# Mutating an antibody Fv against a NIPSNAP domain-containing protein

The target was a NIPSNAP domain-containing protein: MITCFIRYEIDPFKKDAFAEYARAWGQVIPRNGVDLIGYFAPHEGSATTAYGVYNIESLAAYEAYRTRLAADPLGQANFDFARRERLFVKEDRVFLKNVSLPHGPKVAP

The starting Fv, numbered sequentially along each chain: VH: QVQLVESGGGVVQPGRSLRLSCAASGFNFDWQVMHWVRQAPGKGLEWVAVIFDGGHVRYSVDSVKGRFTISRDNSKNTLFLQMNSLRAEDTAVYYCAKIWDDTPAPNGLSVWGQGTTVTVSS VL: QSVLTQPPSVSAAPGQKVTISCSGSSSNIGDNGGSWYQQLPGTAPKLLIYDNSKRPSGIPDRFSGSKSGTSTTLGITGLQTGDEADYYCGTYDEDDGGRVFGGGTKLTVL

Modelled complex:
């Protein structure tokens, strides 16, 4: 289990567009088999820093997920929306392990 | 029609450089994770490198000796492998490869190019 | 050295069945499962089996796959002379940070 942290620098005049982009991912990402933690917009401090965060089993699972997402018409539409809106100045993606828990926690039902 | 076409191979002397290209068509290249795999004459398949859709890269141990660089140009739907300081052991057929939607498993490279041959000899 | 171990060769007569083994570890086949590739002479590899036992579109059901612990197996029934090829297993190995392949098995159909 690894966690993907996507750090965005968004256009500061397009926070509403980022929220729309994030709401679309809130539906599309989980239906493509990924444990979405959330999308996080600027609130206080930085006017431009935002995050998308999710858990995935491995980098190989991430590769398969990207292929499923690329075939999802709603995923395609959201990628196209971000591009048309010129929503992001910068996007950085890192994959991290949760080292405070040996194997990553699962929330008990 | 999903297609990958490699080019840029040739015969070069040790210490020289080559840049391989992989032209992609029939799918949205921007979203795909792309691989280079090579095969020396009479030998098995050897994974060389991967580039993720966001530009993150990983190399096999041998290729990370600072000689090879994987890159992509999404505006041209093209994957590259820059090979510097070439050695005789780099002689191989070089393939670009990816997974496809009907093989979503992470270990299944289902789309391959036909390969481009690199020969390093004096 | 391949981290996935395959026999270097196998042979069988037309119409017969053959199996090809691939031994890995918990960090590769165990965690991630296995895939199988056919390489006909002078051609690129072709995916036969993914996710241990699934076939891509266009692969006949006489090709089968299975996993047991840290090993995967390719089965081929109704052997044809056109099946004479090299066969590779493959997987993802998080410890090595990338894709890995077996050393290959040459199938001879006689």
């Amino acid at each position: 289990m690894i966690t993907c942290f996507i750090r965005y620098e968004i256009d500061p005049f397009k926070k509403d567009a980022f929220a729309e982009y994030a709401r679309a991912w809130g539906q599309v990402i989980p239906r493509n088999g990924v444990d979405l933690i959330g999308y996080f917009a600027p609130h206080e401090g930085s006017a431009t820093t935002a995050y998308g965060v999710y858990n995935i089993e491995s980098l190989a699972a991430y590769e398969a997920y990207r292929t499923r997402l690329a075939a999802d018409p709603l995923g395609q539409a959201n990628f196209d929306f971000a591009r048309r809106e010129r929503l992001f100045v910068k996007e950085d993606r890192v994959f991290l392990k949760n080292v405070s828990l040996p194997h990553g926690p699962k929330v008990a039902p | 029609q999903v297609q990958l076409v490699e080019s840029g191979g040739g015969v070069v002397q040790p210490g020289r450089s080559l840049r391989l290209s992989c032209a992609a068509s029939g799918f949205n290249f921007d979203w795909q994770v792309m691989h280079w795999v090579r095969q020396a004459p009479g030998k098995g398949l050897e994974w060389v490198a991967v580039i993720f859709d966001g530009g993150h890269v990983r190399y096999s141990v041998d290729s990370v000796k600072g000689r090879f660089t994987i890159s992509r140009d999404n505006s041209k739907n093209t994957l590259f492998l820059q090979m510097n300081s070439l050695r005789a052991e780099d002689t191989a057929v070089y393939y670009c490869a990816k997974i496809w939607d009907d093989t979503p498993a992470p270990n299944g490279l289902s789309v391959w190019g036909q390969g481009t041959t690199v020969t390093v000899s004096s | 050295q391949s981290v996935l171990t395959q026999p270097p060769s196998v042979s069988a007569a037309p119409g017969q069945k053959v199996t090809i083994s691939c031994s890995g570890s918990s960090s590769n086949i165990g965690d991630n499962g296995g895939s199988w590739y056919q390489q006909l002479p002078g051609t690129a590899p072709k995916l036969l089996i993914y996710d241990n036992s699934k076939r891509p579109s266009g692969i006949p059901d006489r090709f089968s796959g299975s996993k047991s612990g840290t090993s995967t197996t390719l089965g081929i029934t109704g052997l044809q002379t056109g099946d004479e090829a090299d066969y590779y297993c493959g997987t993802y190995d998080e410890d090595d940070g990338g894709r890995v392949f077996g050393g290959g098995t040459k199938l001879t159909v006689l």

Every structure and binding outcome here was computed rather than measured.

## 1. Heavy 33 and 109

With heavy valine 33 to asparagine and leucine 109 to tyrosine, the mutant was predicted to bind far worse than the starting design. Val33 had rested against target Glu63, which Leu109 only grazed. The mutant could not be placed reliably on the target, so there were no new contacts to interpret, and neither mutation could be blamed alone.

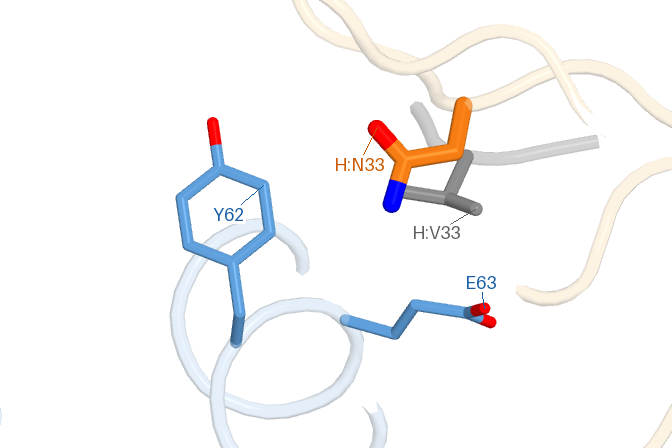
Heavy valine 33 (gray, old) to asparagine (orange, new), with target Tyr62 and Glu63 in blue. Throughout, dashed lines are the polar contacts of just the one model drawn; the text counts only contacts that most of the models share.

## 2. Heavy 99 and 101

After heavy isoleucine 99 to leucine and aspartate 101 to leucine, the complex was predicted to form more readily, and both were kept. Leu99 retained target Glu63 and Ala64 but let go of Thr67, while Leu101 reached Thr67 as well as the aspartate's old partner, Ala71. Heavy Trp31 also gained a backbone hydrogen bond to target Arg66. Leucine plausibly suited the methyl groups of Thr67 and Ala71 better than a carboxylate, but the gain belonged to the pair.

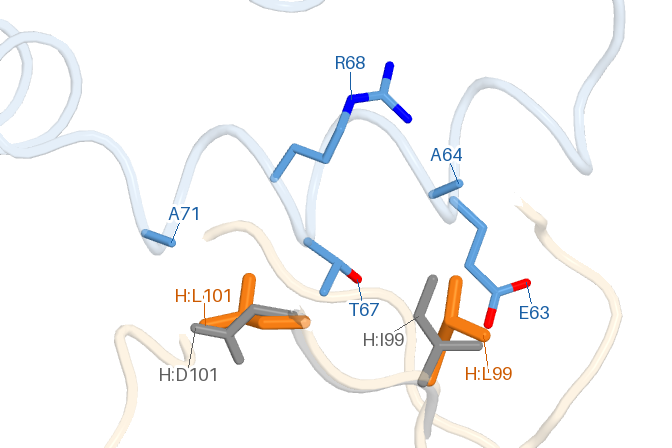
Heavy isoleucine 99 and aspartate 101, each to leucine, with target Glu63, Ala64, Thr67 and Ala71.

## 3. Heavy 100

The predicted effect of heavy tryptophan 100 to glycine on binding was favorable, and it was carried forward. Both residues merely brushed target Thr67, but neighboring heavy Leu99 now settled against that threonine. Removing the indole may have let the loop sit more closely.

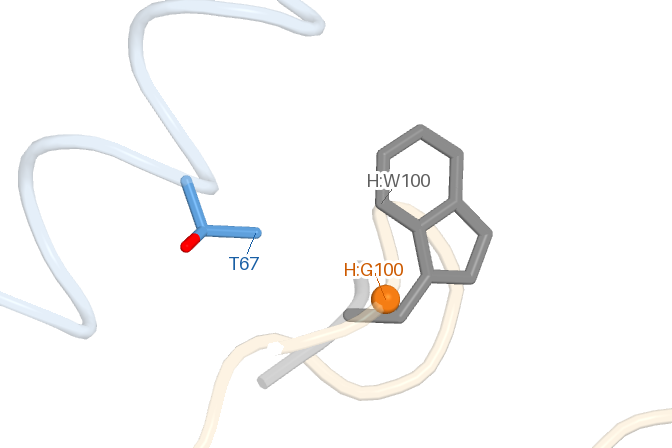
Heavy tryptophan 100 to glycine, with target Thr67.

## 4. Heavy 99

Heavy leucine 99 to phenylalanine pushed predicted binding downward, so leucine stayed. The ring kept target Glu63 and Ala64 but lost Thr67. A rigid, flat side chain probably followed this helical surface less well.

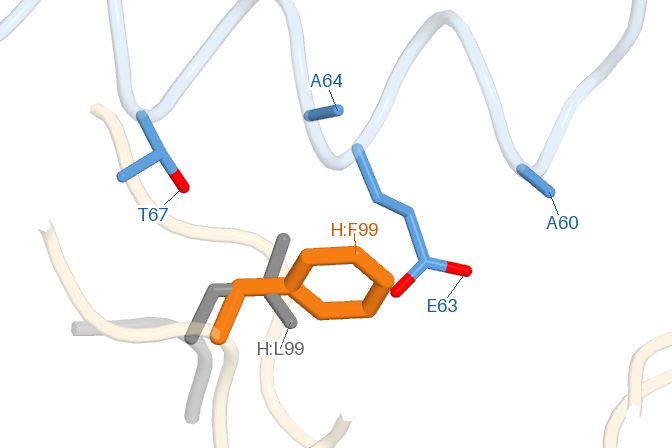
Heavy leucine 99 to phenylalanine, with target Ala60, Glu63, Ala64 and Thr67.

## 5. Heavy 53

Heavy aspartate 53 to serine left the best design so far as much the better predicted binder. The aspartate had formed salt bridges with target Arg66 and Arg93 and a hydrogen bond with Tyr62. Serine, short and neutral, managed only a hydrogen bond to Arg66. Surrounding contacts rearranged too, with heavy Trp31 losing its backbone bond to that arginine. The negative charge seemed to anchor this region.

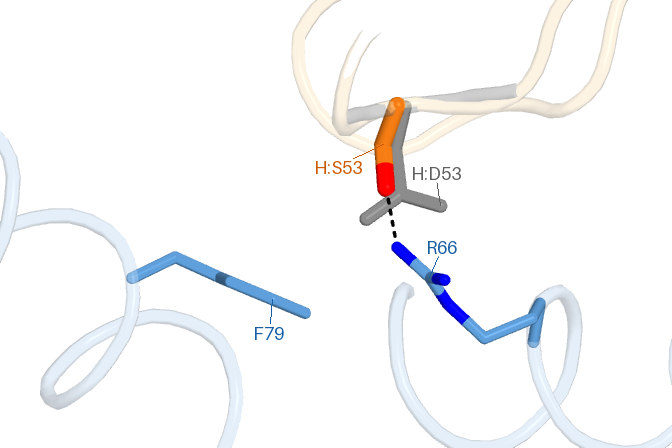
Heavy aspartate 53 to serine, with target Arg66 and Phe79, the old binder overlaid on the new pose.

## 6. Heavy 31

With heavy tryptophan 31 to aspartate, the complex was expected to form about as readily, and the mutation was not adopted. Tryptophan had lain against target Ala70, Gln76 and Phe79 and made a backbone hydrogen bond to Arg66. Aspartate exchanged all this for a salt bridge to Arg66, which may have offset the lost packing.

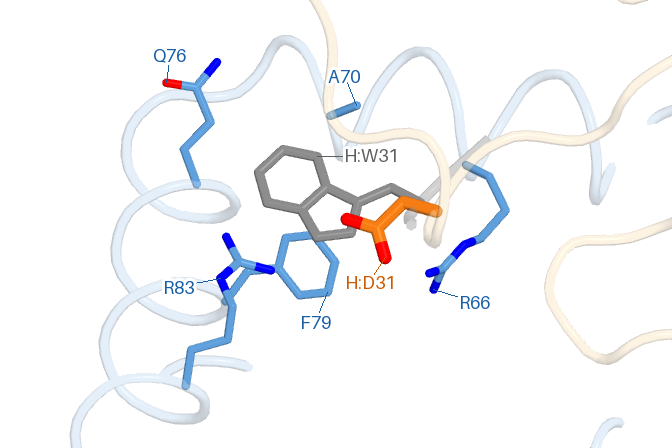
Heavy tryptophan 31 to aspartate, with target Arg66, Ala70, Gln76 and Phe79.

## 7. Heavy 99 and 101

Together, heavy leucine 99 to tyrosine and leucine 101 to valine were detrimental to modelled binding, and both were dropped. Tyr99 kept target Glu63 and Thr67 and added a hydrogen bond to the glutamate, but lost Ala64. Position 101 shifted from target Ala70 to Ala71. Heavy His35 also lost its packing against Glu63, perhaps through crowding, though the two mutations' effects could not be separated.

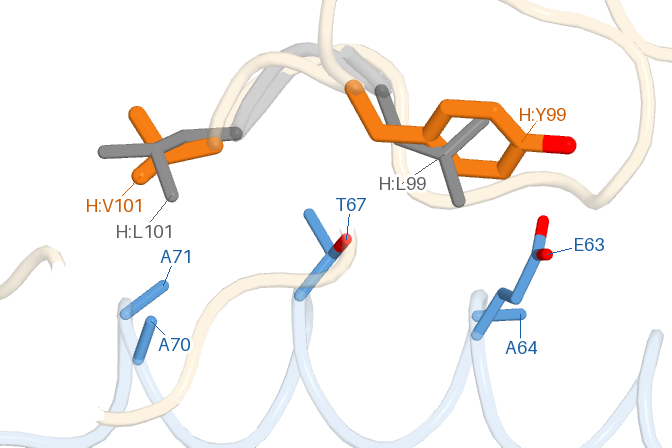
Heavy leucine 99 to tyrosine and leucine 101 to valine, with target Glu63, Ala64, Thr67, Ala70 and Ala71.

## 8. Heavy 52 and 58

Heavy phenylalanine 52 to isoleucine with arginine 58 to glycine drove predicted binding down, and neither was kept. Ile52 preserved the ring's contacts with target Leu59 and Tyr62 and added Phe95, while Gly58 gave up a glancing touch on Leu59. Heavy Tyr59 picked up that leucine, and heavy Trp31 traded packing against target Gln76 for Arg66. These mixed changes did not clearly explain the decline.

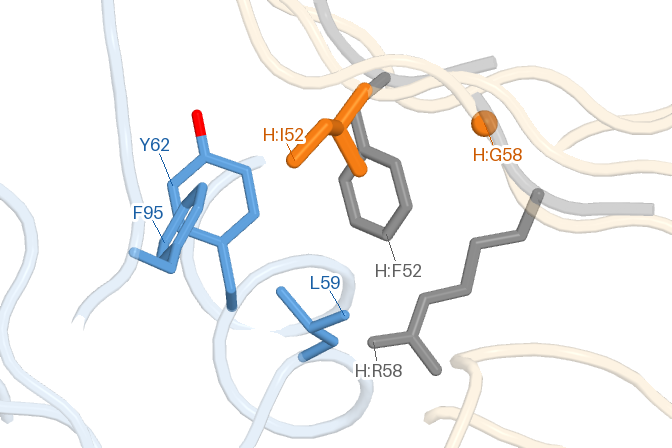
Heavy phenylalanine 52 to isoleucine and arginine 58 to glycine, with target Leu59, Tyr62 and Phe95.

## 9. Heavy 104

With heavy proline 104 to glutamate, the mutant roughly matched the best design so far in predicted binding, so proline remained. Its ring had sat against target Thr67 and Arg68, whereas glutamate only skimmed Arg68, forming no salt bridge despite the opposite charge. Heavy Leu101 took up contact with Thr67, possibly compensating.

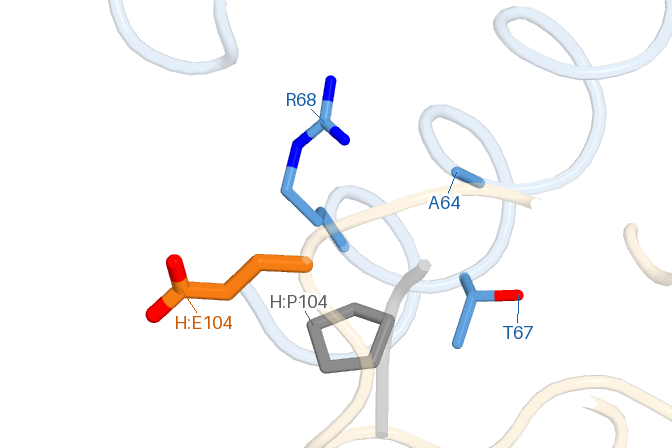
Heavy proline 104 to glutamate, with target Ala64, Thr67 and Arg68.

## 10. Heavy 28

Heavy asparagine 28 to proline gave a complex predicted to form more readily, and this mutant became the best design so far. Asparagine had found no lasting partner, but proline nestled against target Ala70. Elsewhere, light Glu94 gained a hydrogen bond to target Ser58. Proline offered a small nonpolar surface to the alanine and may also have stiffened its own loop.

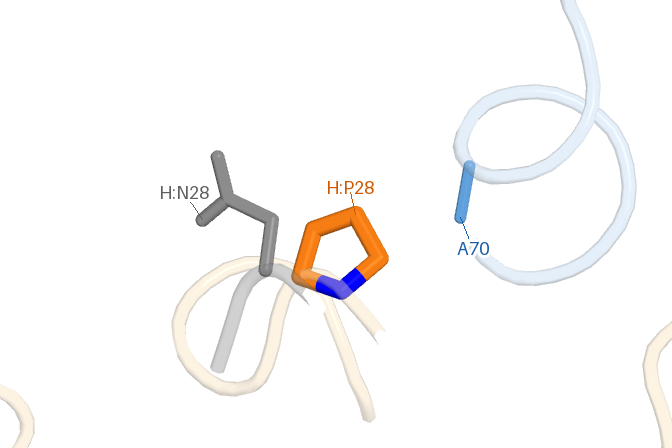
Heavy asparagine 28 to proline, with target Ala70.

## 11. Heavy 101

The computed effect of heavy leucine 101 to tyrosine on binding was essentially neutral, and leucine was retained. By now Leu101 only lightly touched target Thr67, Ala70 and Ala71, and tyrosine pressed more fully against each. The contacts did not explain why this brought no benefit.

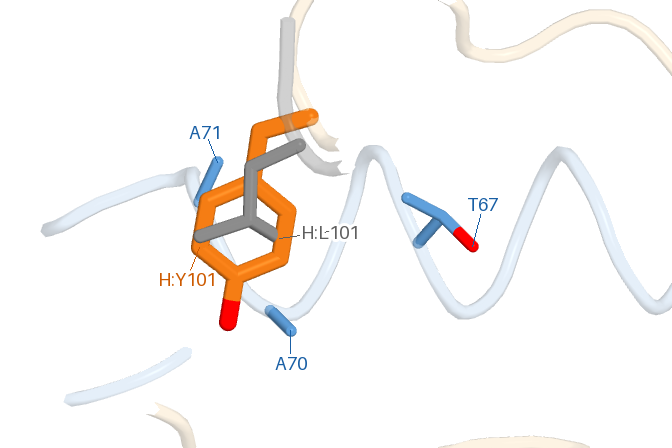
Heavy leucine 101 to tyrosine, with target Thr67, Ala70 and Ala71.

## 12. Heavy 99

Heavy leucine 99 to threonine moved predicted binding downward and was set aside. Leucine had spanned target Glu63, Ala64 and Thr67. Threonine stayed against Glu63 and hydrogen-bonded to Thr67 but no longer covered Ala64. The polar bond apparently did not repay the lost nonpolar surface.

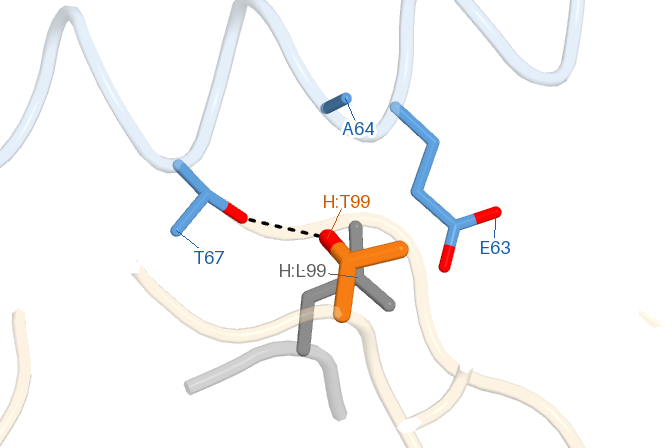
Heavy leucine 99 to threonine, with target Glu63, Ala64 and Thr67.

## 13. Heavy 99 and 104

After heavy leucine 99 to valine and proline 104 to glutamate, the best design so far remained the better predicted binder. Valine kept target Glu63 and Ala64 but replaced packing against Thr67 with a backbone hydrogen bond. Glu104 lost proline's hold on target Thr67 and Arg68, and light Glu94 lost its bond to target Ser58. Since the glutamate alone had been neutral, the shorter valine was the likelier cause, although that test preceded heavy Pro28.

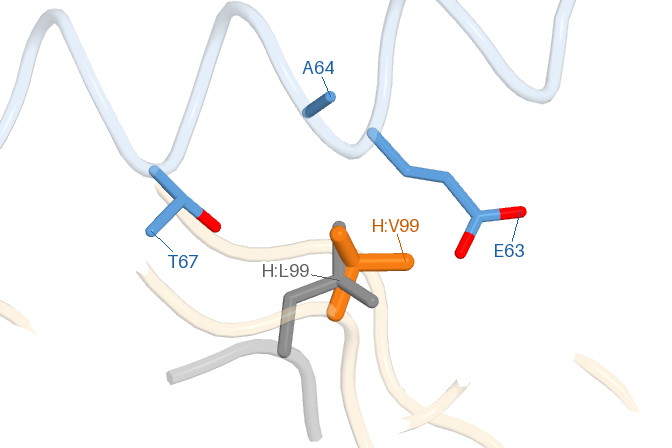
Heavy leucine 99 to valine, with target Glu63, Ala64 and Thr67.

## 14. Light 99

With light arginine 99 to tyrosine, the complex was predicted to form less readily, so arginine stayed. Its salt bridge to target Glu63 vanished, tyrosine made no stable contact, and heavy Pro106 came away from target Ala64. With heavy-chain residues gathered around it, Glu63 probably needed a countercharge.

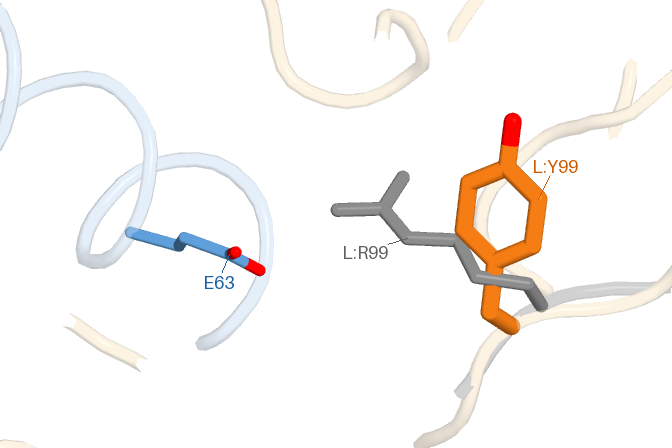
Light arginine 99 to tyrosine, with target Glu63.

## 15. Heavy 99

On its own, heavy leucine 99 to tyrosine was strongly detrimental to predicted binding and was rejected. Like phenylalanine, it kept target Glu63 and Ala64 but lost Thr67, and heavy Pro104 lost Thr67 too. Tyrosine had reached that threonine in the seventh mutant, which also fell behind, so poor accommodation of the ring seemed a better explanation than any single contact.

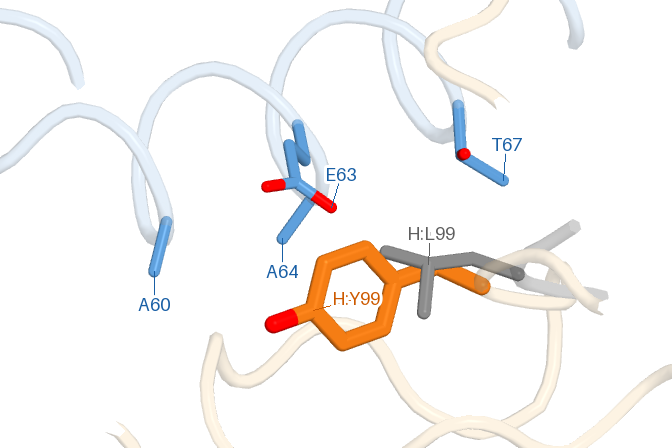
Heavy leucine 99 to tyrosine, with target Ala60, Glu63, Ala64 and Thr67.

## 16. Heavy 31 and 101

Heavy tryptophan 31 to phenylalanine with leucine 101 to aspartate lowered predicted binding, and neither was adopted. The smaller ring kept target Phe79, and the backbone bond to Arg66 survived, but Leu69, Ala70, Gly75 and Gln76 were lost. Asp101 lay against target Ala71, putting a charge where leucine had made light contact, and heavy Pro104 left target Thr67. Either mutation could have contributed.

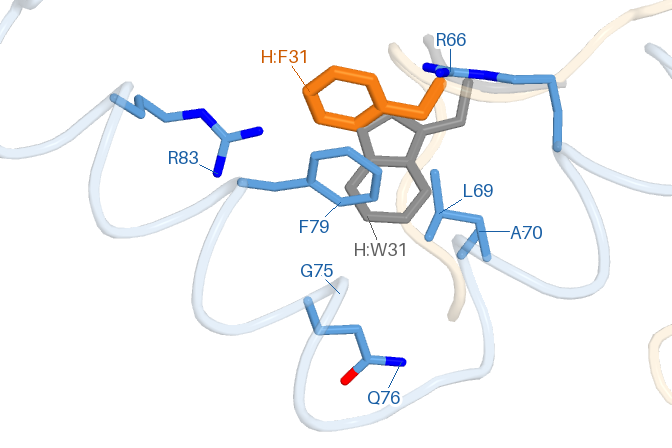
Heavy tryptophan 31 to phenylalanine, with target Arg66, Leu69, Ala70, Gly75, Gln76 and Phe79.

## The final design and what the target wanted

The best design overall: VH: QVQLVESGGGVVQPGRSLRLSCAASGFPFDWQVMHWVRQAPGKGLEWVAVIFDGGHVRYSVDSVKGRFTISRDNSKNTLFLQMNSLRAEDTAVYYCAKLGLDTPAPNGLSVWGQGTTVTVSS VL: QSVLTQPPSVSAAPGQKVTISCSGSSSNIGDNGGSWYQQLPGTAPKLLIYDNSKRPSGIPDRFSGSKSGTSTTLGITGLQTGDEADYYCGTYDEDDGGRVFGGGTKLTVL

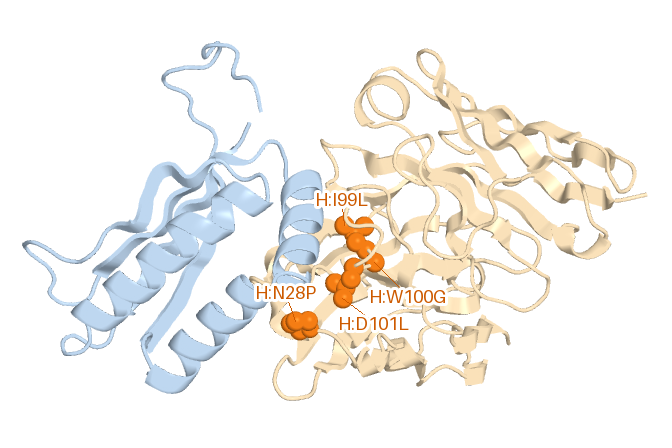
The final complex, target pale blue and binder pale orange, with side chains that differ from the start as orange spheres.

It carried heavy Pro28, Leu99, Gly100 and Leu101 and was predicted to bind far better than the start, with moderate confidence in the modelled interface.

The predictions favored charge pairing on this largely helical site: an aspartate at heavy 53 for target Arg66 and Arg93, and an arginine at light 99 for target Glu63. Heavy Asp30, Gln32 and His35 added polar links to target Arg83, Thr67 and Glu63, respectively, but were never varied.

They also favored modest nonpolar side chains: leucine at heavy 99 across target Glu63, Ala64 and Thr67, with glycine beside it, and proline at heavy 28 against target Ala70. Heavy 31 accepted either tryptophan's broad packing or aspartate's salt bridge, heavy 101 leucine or tyrosine, and heavy 104 proline or glutamate. They argued against removing the charge at heavy 53 or light 99, and against aromatic or smaller side chains at heavy 99, even those offering a new hydrogen bond.